# Minibinder mutations against a bacterial alpha/beta hydrolase

The target is a bacterial alpha/beta hydrolase.

Target sequence: MDQTIVIVPGIGNSGPDHWQSYWEAALPGAVRMAPASWDAPDLRDWMAALDEAVAQAATPPVLICHSLGCLLFAHWHAASTRVVRGVLLVAVPDPGGPRFPAVARAFANVPDGDFGGLPVLAIASSDDGYDPSGHGVAWASERGATPLLLGPRGHLNAEAGLAQWPEGRALFTAFAAGLRG

Starting minibinder: KVLTEEEIKKEAKEKIRAAMVEEKDFISDETLKIVETFVIKNLYPDYNFTDEELEELFDEVKEELEKEDKEKQ

Modelled complex:
């Protein structure tokens, strides 16, 4: 079954060794949102880029988000009436944590709310330096996501050395099998 | 098409079985159970599966697959 997929990276984009880039190349119909700047993230620009990618999808897409992209999703979801099939949130950062990038401060204040019954799977790493307290999984769970804490996999980025990330791909495949229509 | 409770549980077992066969080499049984619990609840929203019911179905499928593997050896 072909699924429309939108790739939602974090700050700095996801380079060629990032699992999101491997998945984008392997998954038919996958597209990456296109904000004006990956290194100087502007919340309004990023929300518009995500909104455009979703609007252009032929069918309601599945969103595959990493790091700052997870907070972007929450901002976008609170402001949008567009339909998506489901969302994978990987490595949600703690916006109050010591490593949260100052240039992304506008992303920190996510509006109140929940995901409204939307299927969301939140995957976290036990030794993620951007979320040392486990705030991201708890935050996502309180909003209605299914939380899944893995062992130590760093920030689940290219530096973690996951390549195609077979474990994550199996998790995504299992999750996607439960999405409706 | 209104499914009976027995038909819903049979379908749920079939989906759990398919996931175990296809994904077990990549993720642990505990992790798969968490994801499949979500999957089944989402696919059958009008039936109120409890976590306990789903765990029982998961264990039944696991036992069935283990017996099948031993019979093939």
């Amino acid at each position: 079954m072909d699924q429309t997929i939108v790739i939602v990276p974090g700050i700095g984009n996801s380079g060629p060794d990032h699992w999101q880039s491997y998945w984008e190349a392997a998954l038919p119909g996958a597209v990456r949102m296109a904000p004006a700047s990956w290194d100087a993230p502007d919340l309004r620009d990023w929300m518009a880029a995500l909104d455009e990618a979703v609007a252009q999808a032929a069918t309601p897409p599945v969103l595959i988000c990493h790091s700052l992209g997870c907070l972007l999703f929450a901002h976008w979801h609170a402001a949008s009436t567009r339909v998506v099939r489901g969302v994978l949130l990987v490595a949600v950062p703690d916006p109050g944590g010591p490593r949260f990038p100052a240039v992304a401060r506008a992303f920190a204040n996510v509006p109140d709310g929940d995901f409204g019954g939307l299927p969301v799977l939140a995957i976290a790493s036990s030794d993620d330096g951007y979320d040392p307290s486990g705030h991201g999984v708890a935050w996502a769970s309180e909003r209605g996501a299914t939380p899944l804490l893995l062992g130590p996999r760093g920030h689940l980025n290219a530096e973690a050395g996951l390549a195609q990330w077979p474990e994550g791909r199996a998790l995504f495949t299992a999750f996607a099998a439960g999405l409706r229509g | 098409k209104v499914l009976t409770e027995e038909e819903i549980k049979k379908e749920a077992k079939e989906k759990i079985r398919a996931a175990m066969v296809e994904e077990k080499d990549f993720i642990s049984d505990e992790t798969l159970k968490i994801v499949e619990t979500f999957v089944i609840k989402n696919l059958y929203p009008d039936y109120n599966f409890t976590d306990e019911e789903l765990e029982e179905l998961f264990d039944e499928v696991k036992e069935e697959l283990e017996k099948e593997d031993k019979e093939k050896q």

All structures and binding outcomes here come from computation, and none has been measured.

## Helix 2 and the loop before it

Under I34K, predicted binding to the target is far worse. Ile34, in the binder's helix 2, rests against Leu148 on a target strand. Lysine keeps that contact and adds a hydrogen bond to the backbone of target Pro147, while binder Val35 also reaches Leu148. The added contacts do not account for the loss, but a charge beside this nonpolar patch may cost more than the bond returns. Ile34 stays.

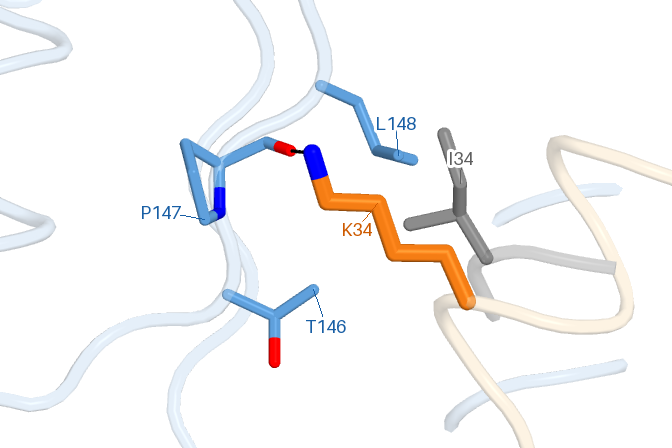
I34K beside target Thr146, Pro147 and Leu148, with the old side chain in gray, the new one in orange and target residues in blue. These views use one predicted model apiece and draw its polar contacts as dashes; the description keeps to bonds found in a majority of the models.

Taken together, I27L and L43Y appear to disfavor binding in the model. In the binder's loop, residue 27 keeps target Leu171 but trades Glu167 for Ala170. In helix 2, Tyr43 keeps leucine's contact with target Gly178, and adds packing and a backbone hydrogen bond with Arg180. However, binder Asn42 loses its own bond to Arg180, and Val35 leaves target Phe175. Neither mutation can be blamed alone, and both are dropped.

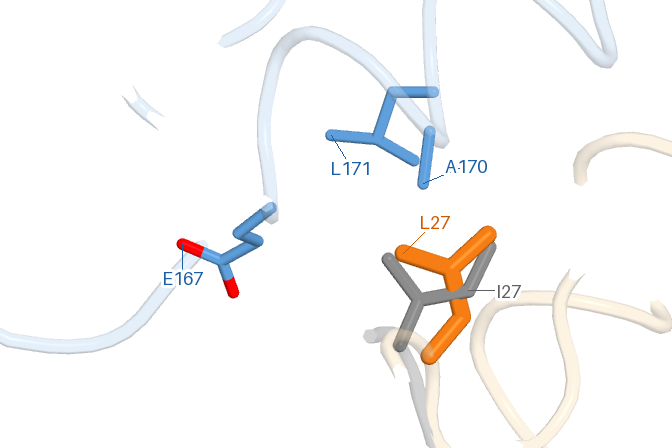
I27L with target Glu167, Ala170 and Leu171.

The predicted affinity of the N42D mutant, set against the best design so far, comes out behind. Binder Asn42 hydrogen-bonds through its side chain to the backbone of target Gly178, and through its backbone to Arg180. Aspartate keeps only the latter, probably because it cannot donate a hydrogen bond as an amide can. The binder shifts, gaining a salt bridge from its Glu22 to target Arg169, while its loop leaves Glu167, Ala170 and Leu171. Asn42 is retained.

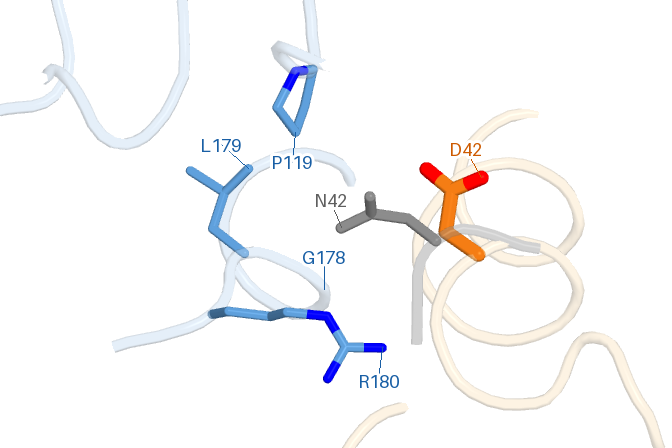
N42D with target Pro119, Gly178, Leu179 and Arg180.

With V35T and F38M, affinity for the target is expected to decrease sharply. Before the change, binder Val35 sits against target Ala174 and Phe175, and Phe38 against Pro119 and Phe175. The mutant cannot be placed reliably, so its contacts are unknown. Adding a hydroxyl and removing an aromatic ring could each weaken this hydrophobic cluster. Both are discarded.

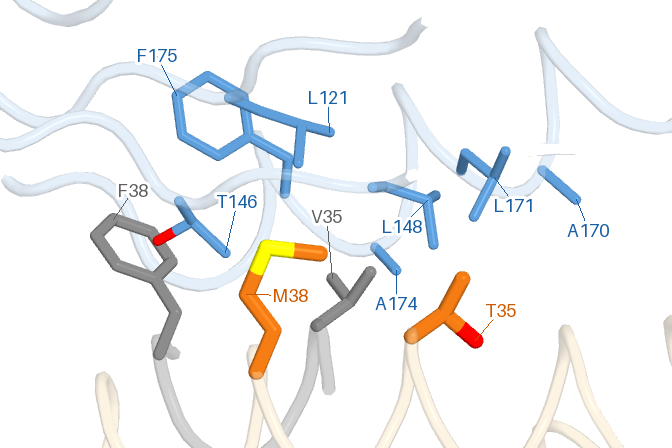
V35T and F38M with target residues including Leu121, Ala174 and Phe175.

## Around the target's Ala170 and Gly178

With I27V present, the binder's modelled hold on the target stays about the same. Valine touches target Glu167 and Leu171 just as isoleucine does. Both side chains are nonpolar and branched at the beta carbon, and isoleucine's extra carbon seems to add little. The best design so far keeps Ile27.

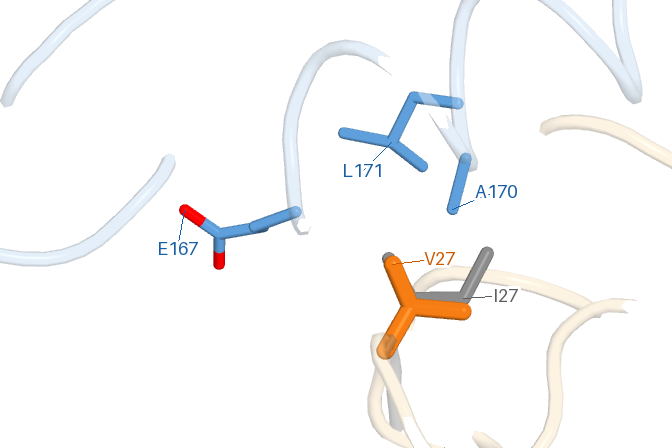
I27V with target Glu167, Ala170 and Leu171.

The L32A and N42T mutant, modelled with the target, is seemingly a much weaker binder. In helix 2, Leu32 only grazes target Ala174, whereas Asn42 bonds to Gly178 and Arg180. No dependable arrangement emerges for the mutant. Threonine may be too short to replace the amide, but the smaller side chain at 32 could also matter. Neither is kept.

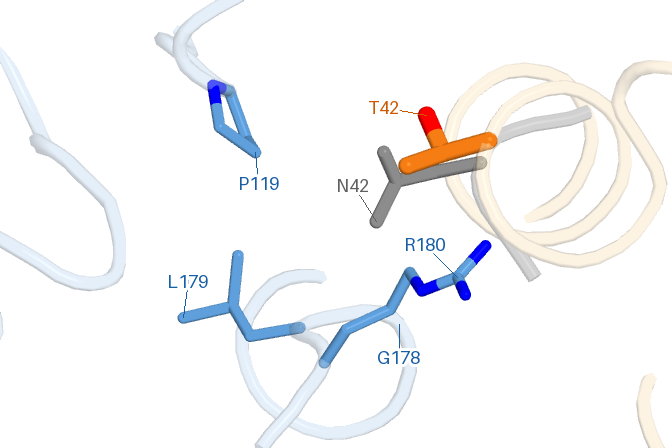
N42T, laid onto the earlier design's pose, with target Pro119, Gly178, Leu179 and Arg180.

Under E23L, computed binding is essentially unaffected. Glu23, in the binder's helix 1, lies against Ala170 and Thr173 on the target's helix. Leucine keeps Ala170 and exchanges Thr173 for Ala174. A more hydrophobic side chain evidently earns nothing by itself here, and the mutation is not adopted.

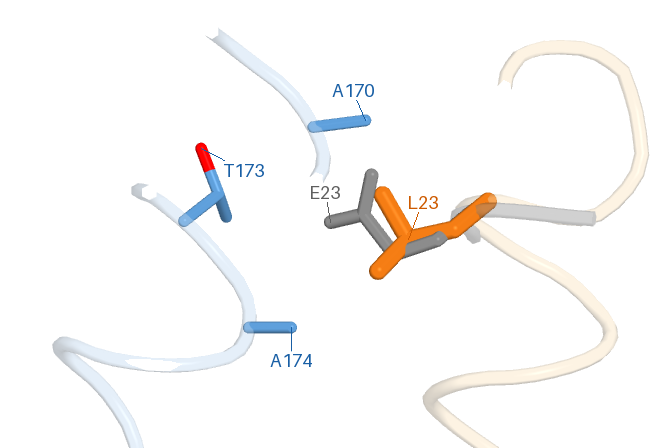
E23L with target Ala170, Thr173 and Ala174.

Taken on its own, E23K appears binding-neutral in the prediction. Lysine loses target Thr173 and only brushes Ala170, while binder Val39 picks up Phe175. Since reversing the charge makes so little difference, glutamate's negative charge is probably not holding the complex together. The starting sequence remains the best design so far.

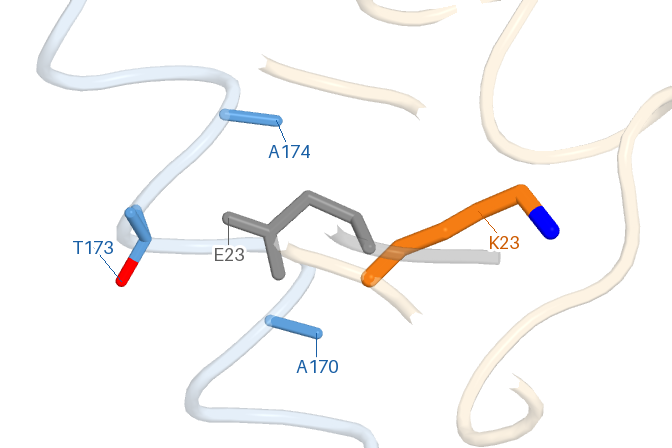
E23K with target Ala170, Thr173 and Ala174.

## Along helix 2, facing Gly178 and Leu148

The predicted affinity of the N42Y and L43S mutant comes out far behind the best design so far. Binder Asn42 and Leu43 both meet target Gly178, one by a hydrogen bond and the other by packing. Once they are replaced, the model finds no trustworthy placement. A bulky ring and a small polar side chain may be poor substitutes for those roles, though their effects cannot be separated. Both are dropped.

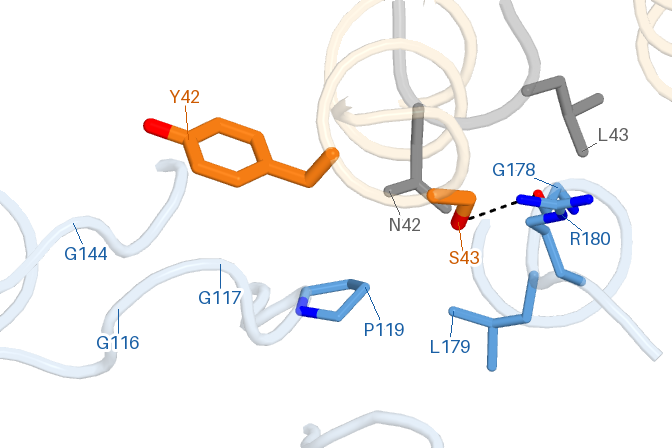
N42Y and L43S with target residues including Pro119, Gly178, Leu179 and Arg180.

With T31N, affinity for the target is predicted to increase. Binder residue 31, in helix 2, leans on target Leu148 as either threonine or asparagine, and no new hydrogen bond to the target appears. The contacts therefore leave the gain unexplained. Asparagine stays polar but lacks threonine's beta branch, which might suit the local backbone. T31N is carried forward.

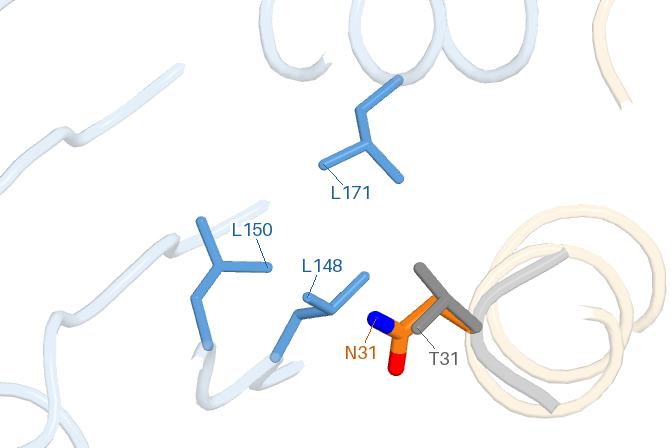
T31N with target Leu148, Leu150 and Leu171.

With N42L and L43I present, the binder's hold is expected to loosen relative to the T31N design. Leu42 settles against target Pro119 but loses the hydrogen bonds to Gly178 and Arg180. Ile43 still meets Gly178, and binder Ile27 gains Ala170. The lost bonds are the likelier cause, in line with N42D, although this pair does not isolate them. Neither mutation is kept.

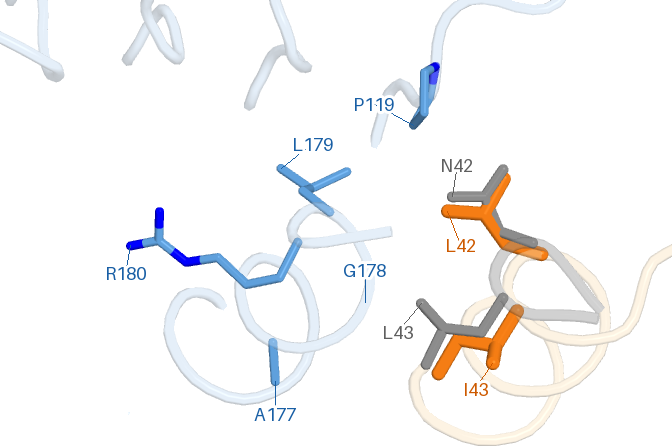
N42L and L43I with target Pro119, Ala177, Gly178, Leu179 and Arg180.

The E36M and V39A mutant, modelled in complex, is seemingly a stronger binder. In helix 2, Glu36 hardly reaches target Ala174, whereas methionine rests against it. Val39 sits against target Gly178, while alanine only skims Gly178 and Ala174. Binder Ile27 also gains Ala170. A flexible nonpolar side chain and a smaller neighbor may let the helices fit together better, but the credit belongs to the pair. Both join T31N in the best design so far.

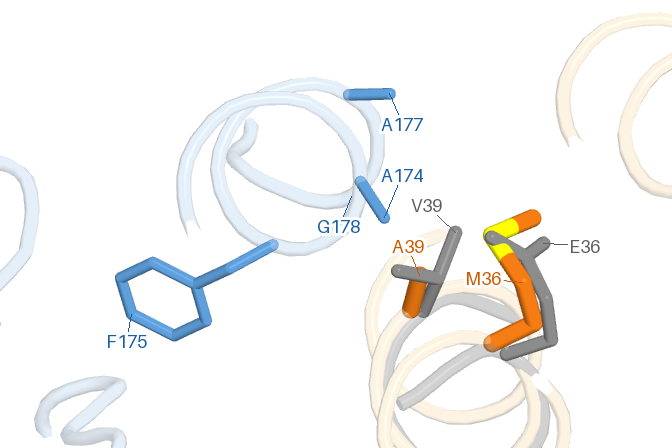
E36M and V39A with target Ala174, Phe175, Ala177 and Gly178.

## Across the target's helix and its flanks

Under E23H, predicted binding is better. Histidine lies against target Ala170 and Thr173, as glutamate does, while binder Phe26 loses Ala170 and Met36 loses Ala174. These contacts do not explain the improvement. Leucine and lysine, tried on the starting sequence, bring no gain, so the ring's shape may matter more than removal of the negative charge. E23H is carried forward.

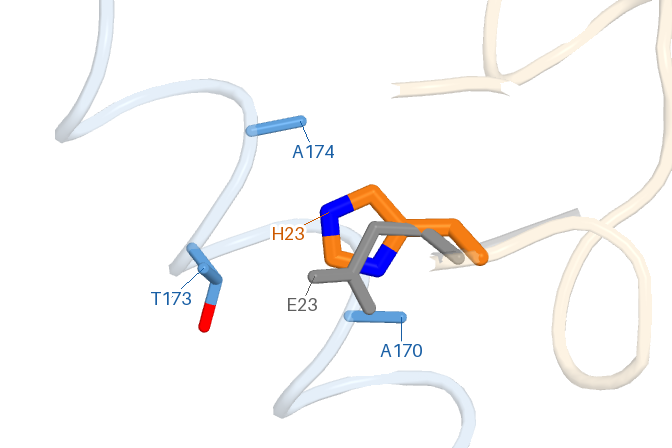
E23H with target Ala170, Thr173 and Ala174.

Taken on its own, L32P appears to disfavor modelled binding strongly. Leu32 has only a glancing contact with target Ala174, whereas proline presses against Ala170 and Leu171. The binder's loop rearranges: Phe26 moves from target Pro166 to Ala174, and Ile27 loses Glu167 and Ala170. In helix 1, Glu22 and His23 gain target Thr173 and Arg169, respectively. Proline lacks a backbone NH and may distort helix 2, displacing the loop. Leu32 stays.

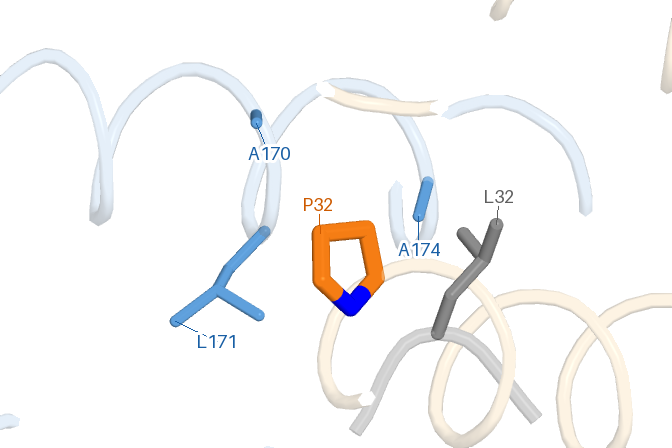
L32P with target Ala170, Leu171 and Ala174.

The computed affinity of the N31L and N42D mutant falls far behind the best design so far. The mutations replace binder Asn31, against target Leu148, and Asn42, bonded to Gly178 and Arg180. The resulting complex is too uncertain for its contacts to be read. N42D is already unfavorable alone in the starting design, so leucine's share of the loss is unknown. Both asparagines remain.

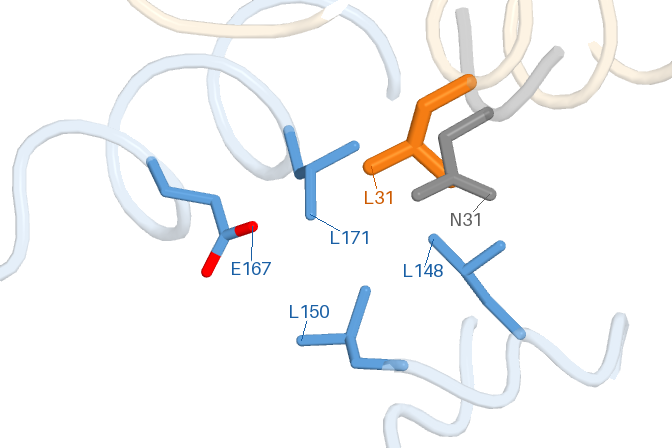
N31L with target Leu148, Leu150, Glu167 and Leu171.

With F26M, affinity for the target is expected to stay about level. In the binder's loop, Phe26 rests on target Pro166, and methionine contacts Ala170 instead. One nonpolar contact seems to substitute for the other, suggesting that an aromatic ring is not essential here. Phe26 is retained.

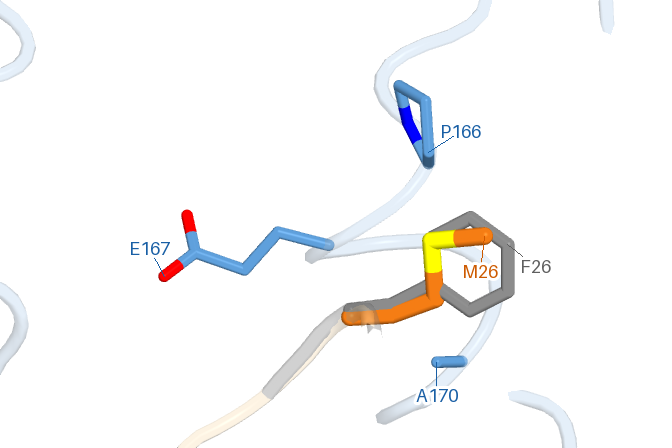
F26M with target Pro166, Glu167 and Ala170.

With F38L and N42Y present, the binder's predicted hold loosens. Binder Phe38 spans target Pro119, Phe175 and Leu179, whereas leucine keeps Phe175 and otherwise reaches Leu121. Tyr42 takes over Pro119 and Leu179 but forfeits the hydrogen bonds to Gly178 and Arg180. Binder Phe26 and Ile34 regain target Ala170 and Leu148, respectively. The redistributed packing apparently cannot make up for what is lost, though neither mutation is isolated. Both are dropped.

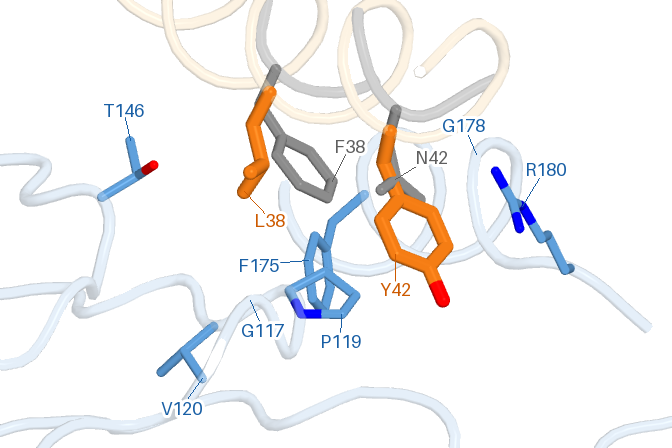
F38L and N42Y with target residues including Pro119, Phe175, Gly178 and Arg180.

## The resulting interface

The best design overall carries E23H, T31N, E36M and V39A. Its interface is modelled with confidence, and it is predicted to bind far better than the starting design.

Final sequence: KVLTEEEIKKEAKEKIRAAMVEHKDFISDENLKIVMTFAIKNLYPDYNFTDEELEELFDEVKEELEKEDKEKQ

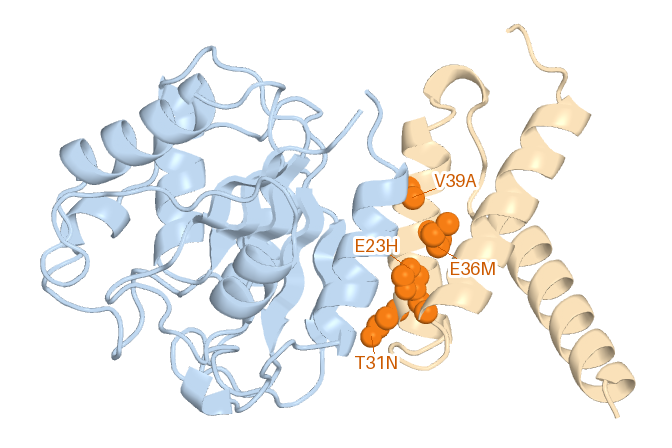
The whole final complex, with the target in pale blue, the binder in pale orange and side chains that differ from the start as orange spheres.

The predictions favor a mostly nonpolar surface along the target's helix from Pro166 to Gly178. Binder Val35 covers target Leu121, Ala174 and Phe175, and Phe38 covers Pro119, Phe175 and Leu179, although both are only tested in pairs. Beside them, the predictions favor asparagine at binder position 42, bonded to Gly178 and Arg180, with Leu43 resting on Gly178. Every mutant that replaces Asn42 is predicted to bind worse, but only aspartate is tested alone.

The binder's loop accepts phenylalanine or methionine at 26 and isoleucine or valine at 27, facing target Pro166, Glu167, Ala170 and Leu171. The predicted gains come from histidine at 23 against Ala170 and Thr173, asparagine at 31 against Leu148, and methionine at 36 together with alanine at 39. The predictions argue against lysine at 34, proline at 32, giving up the amide at 42, and changing 35 and 38 together to threonine and methionine.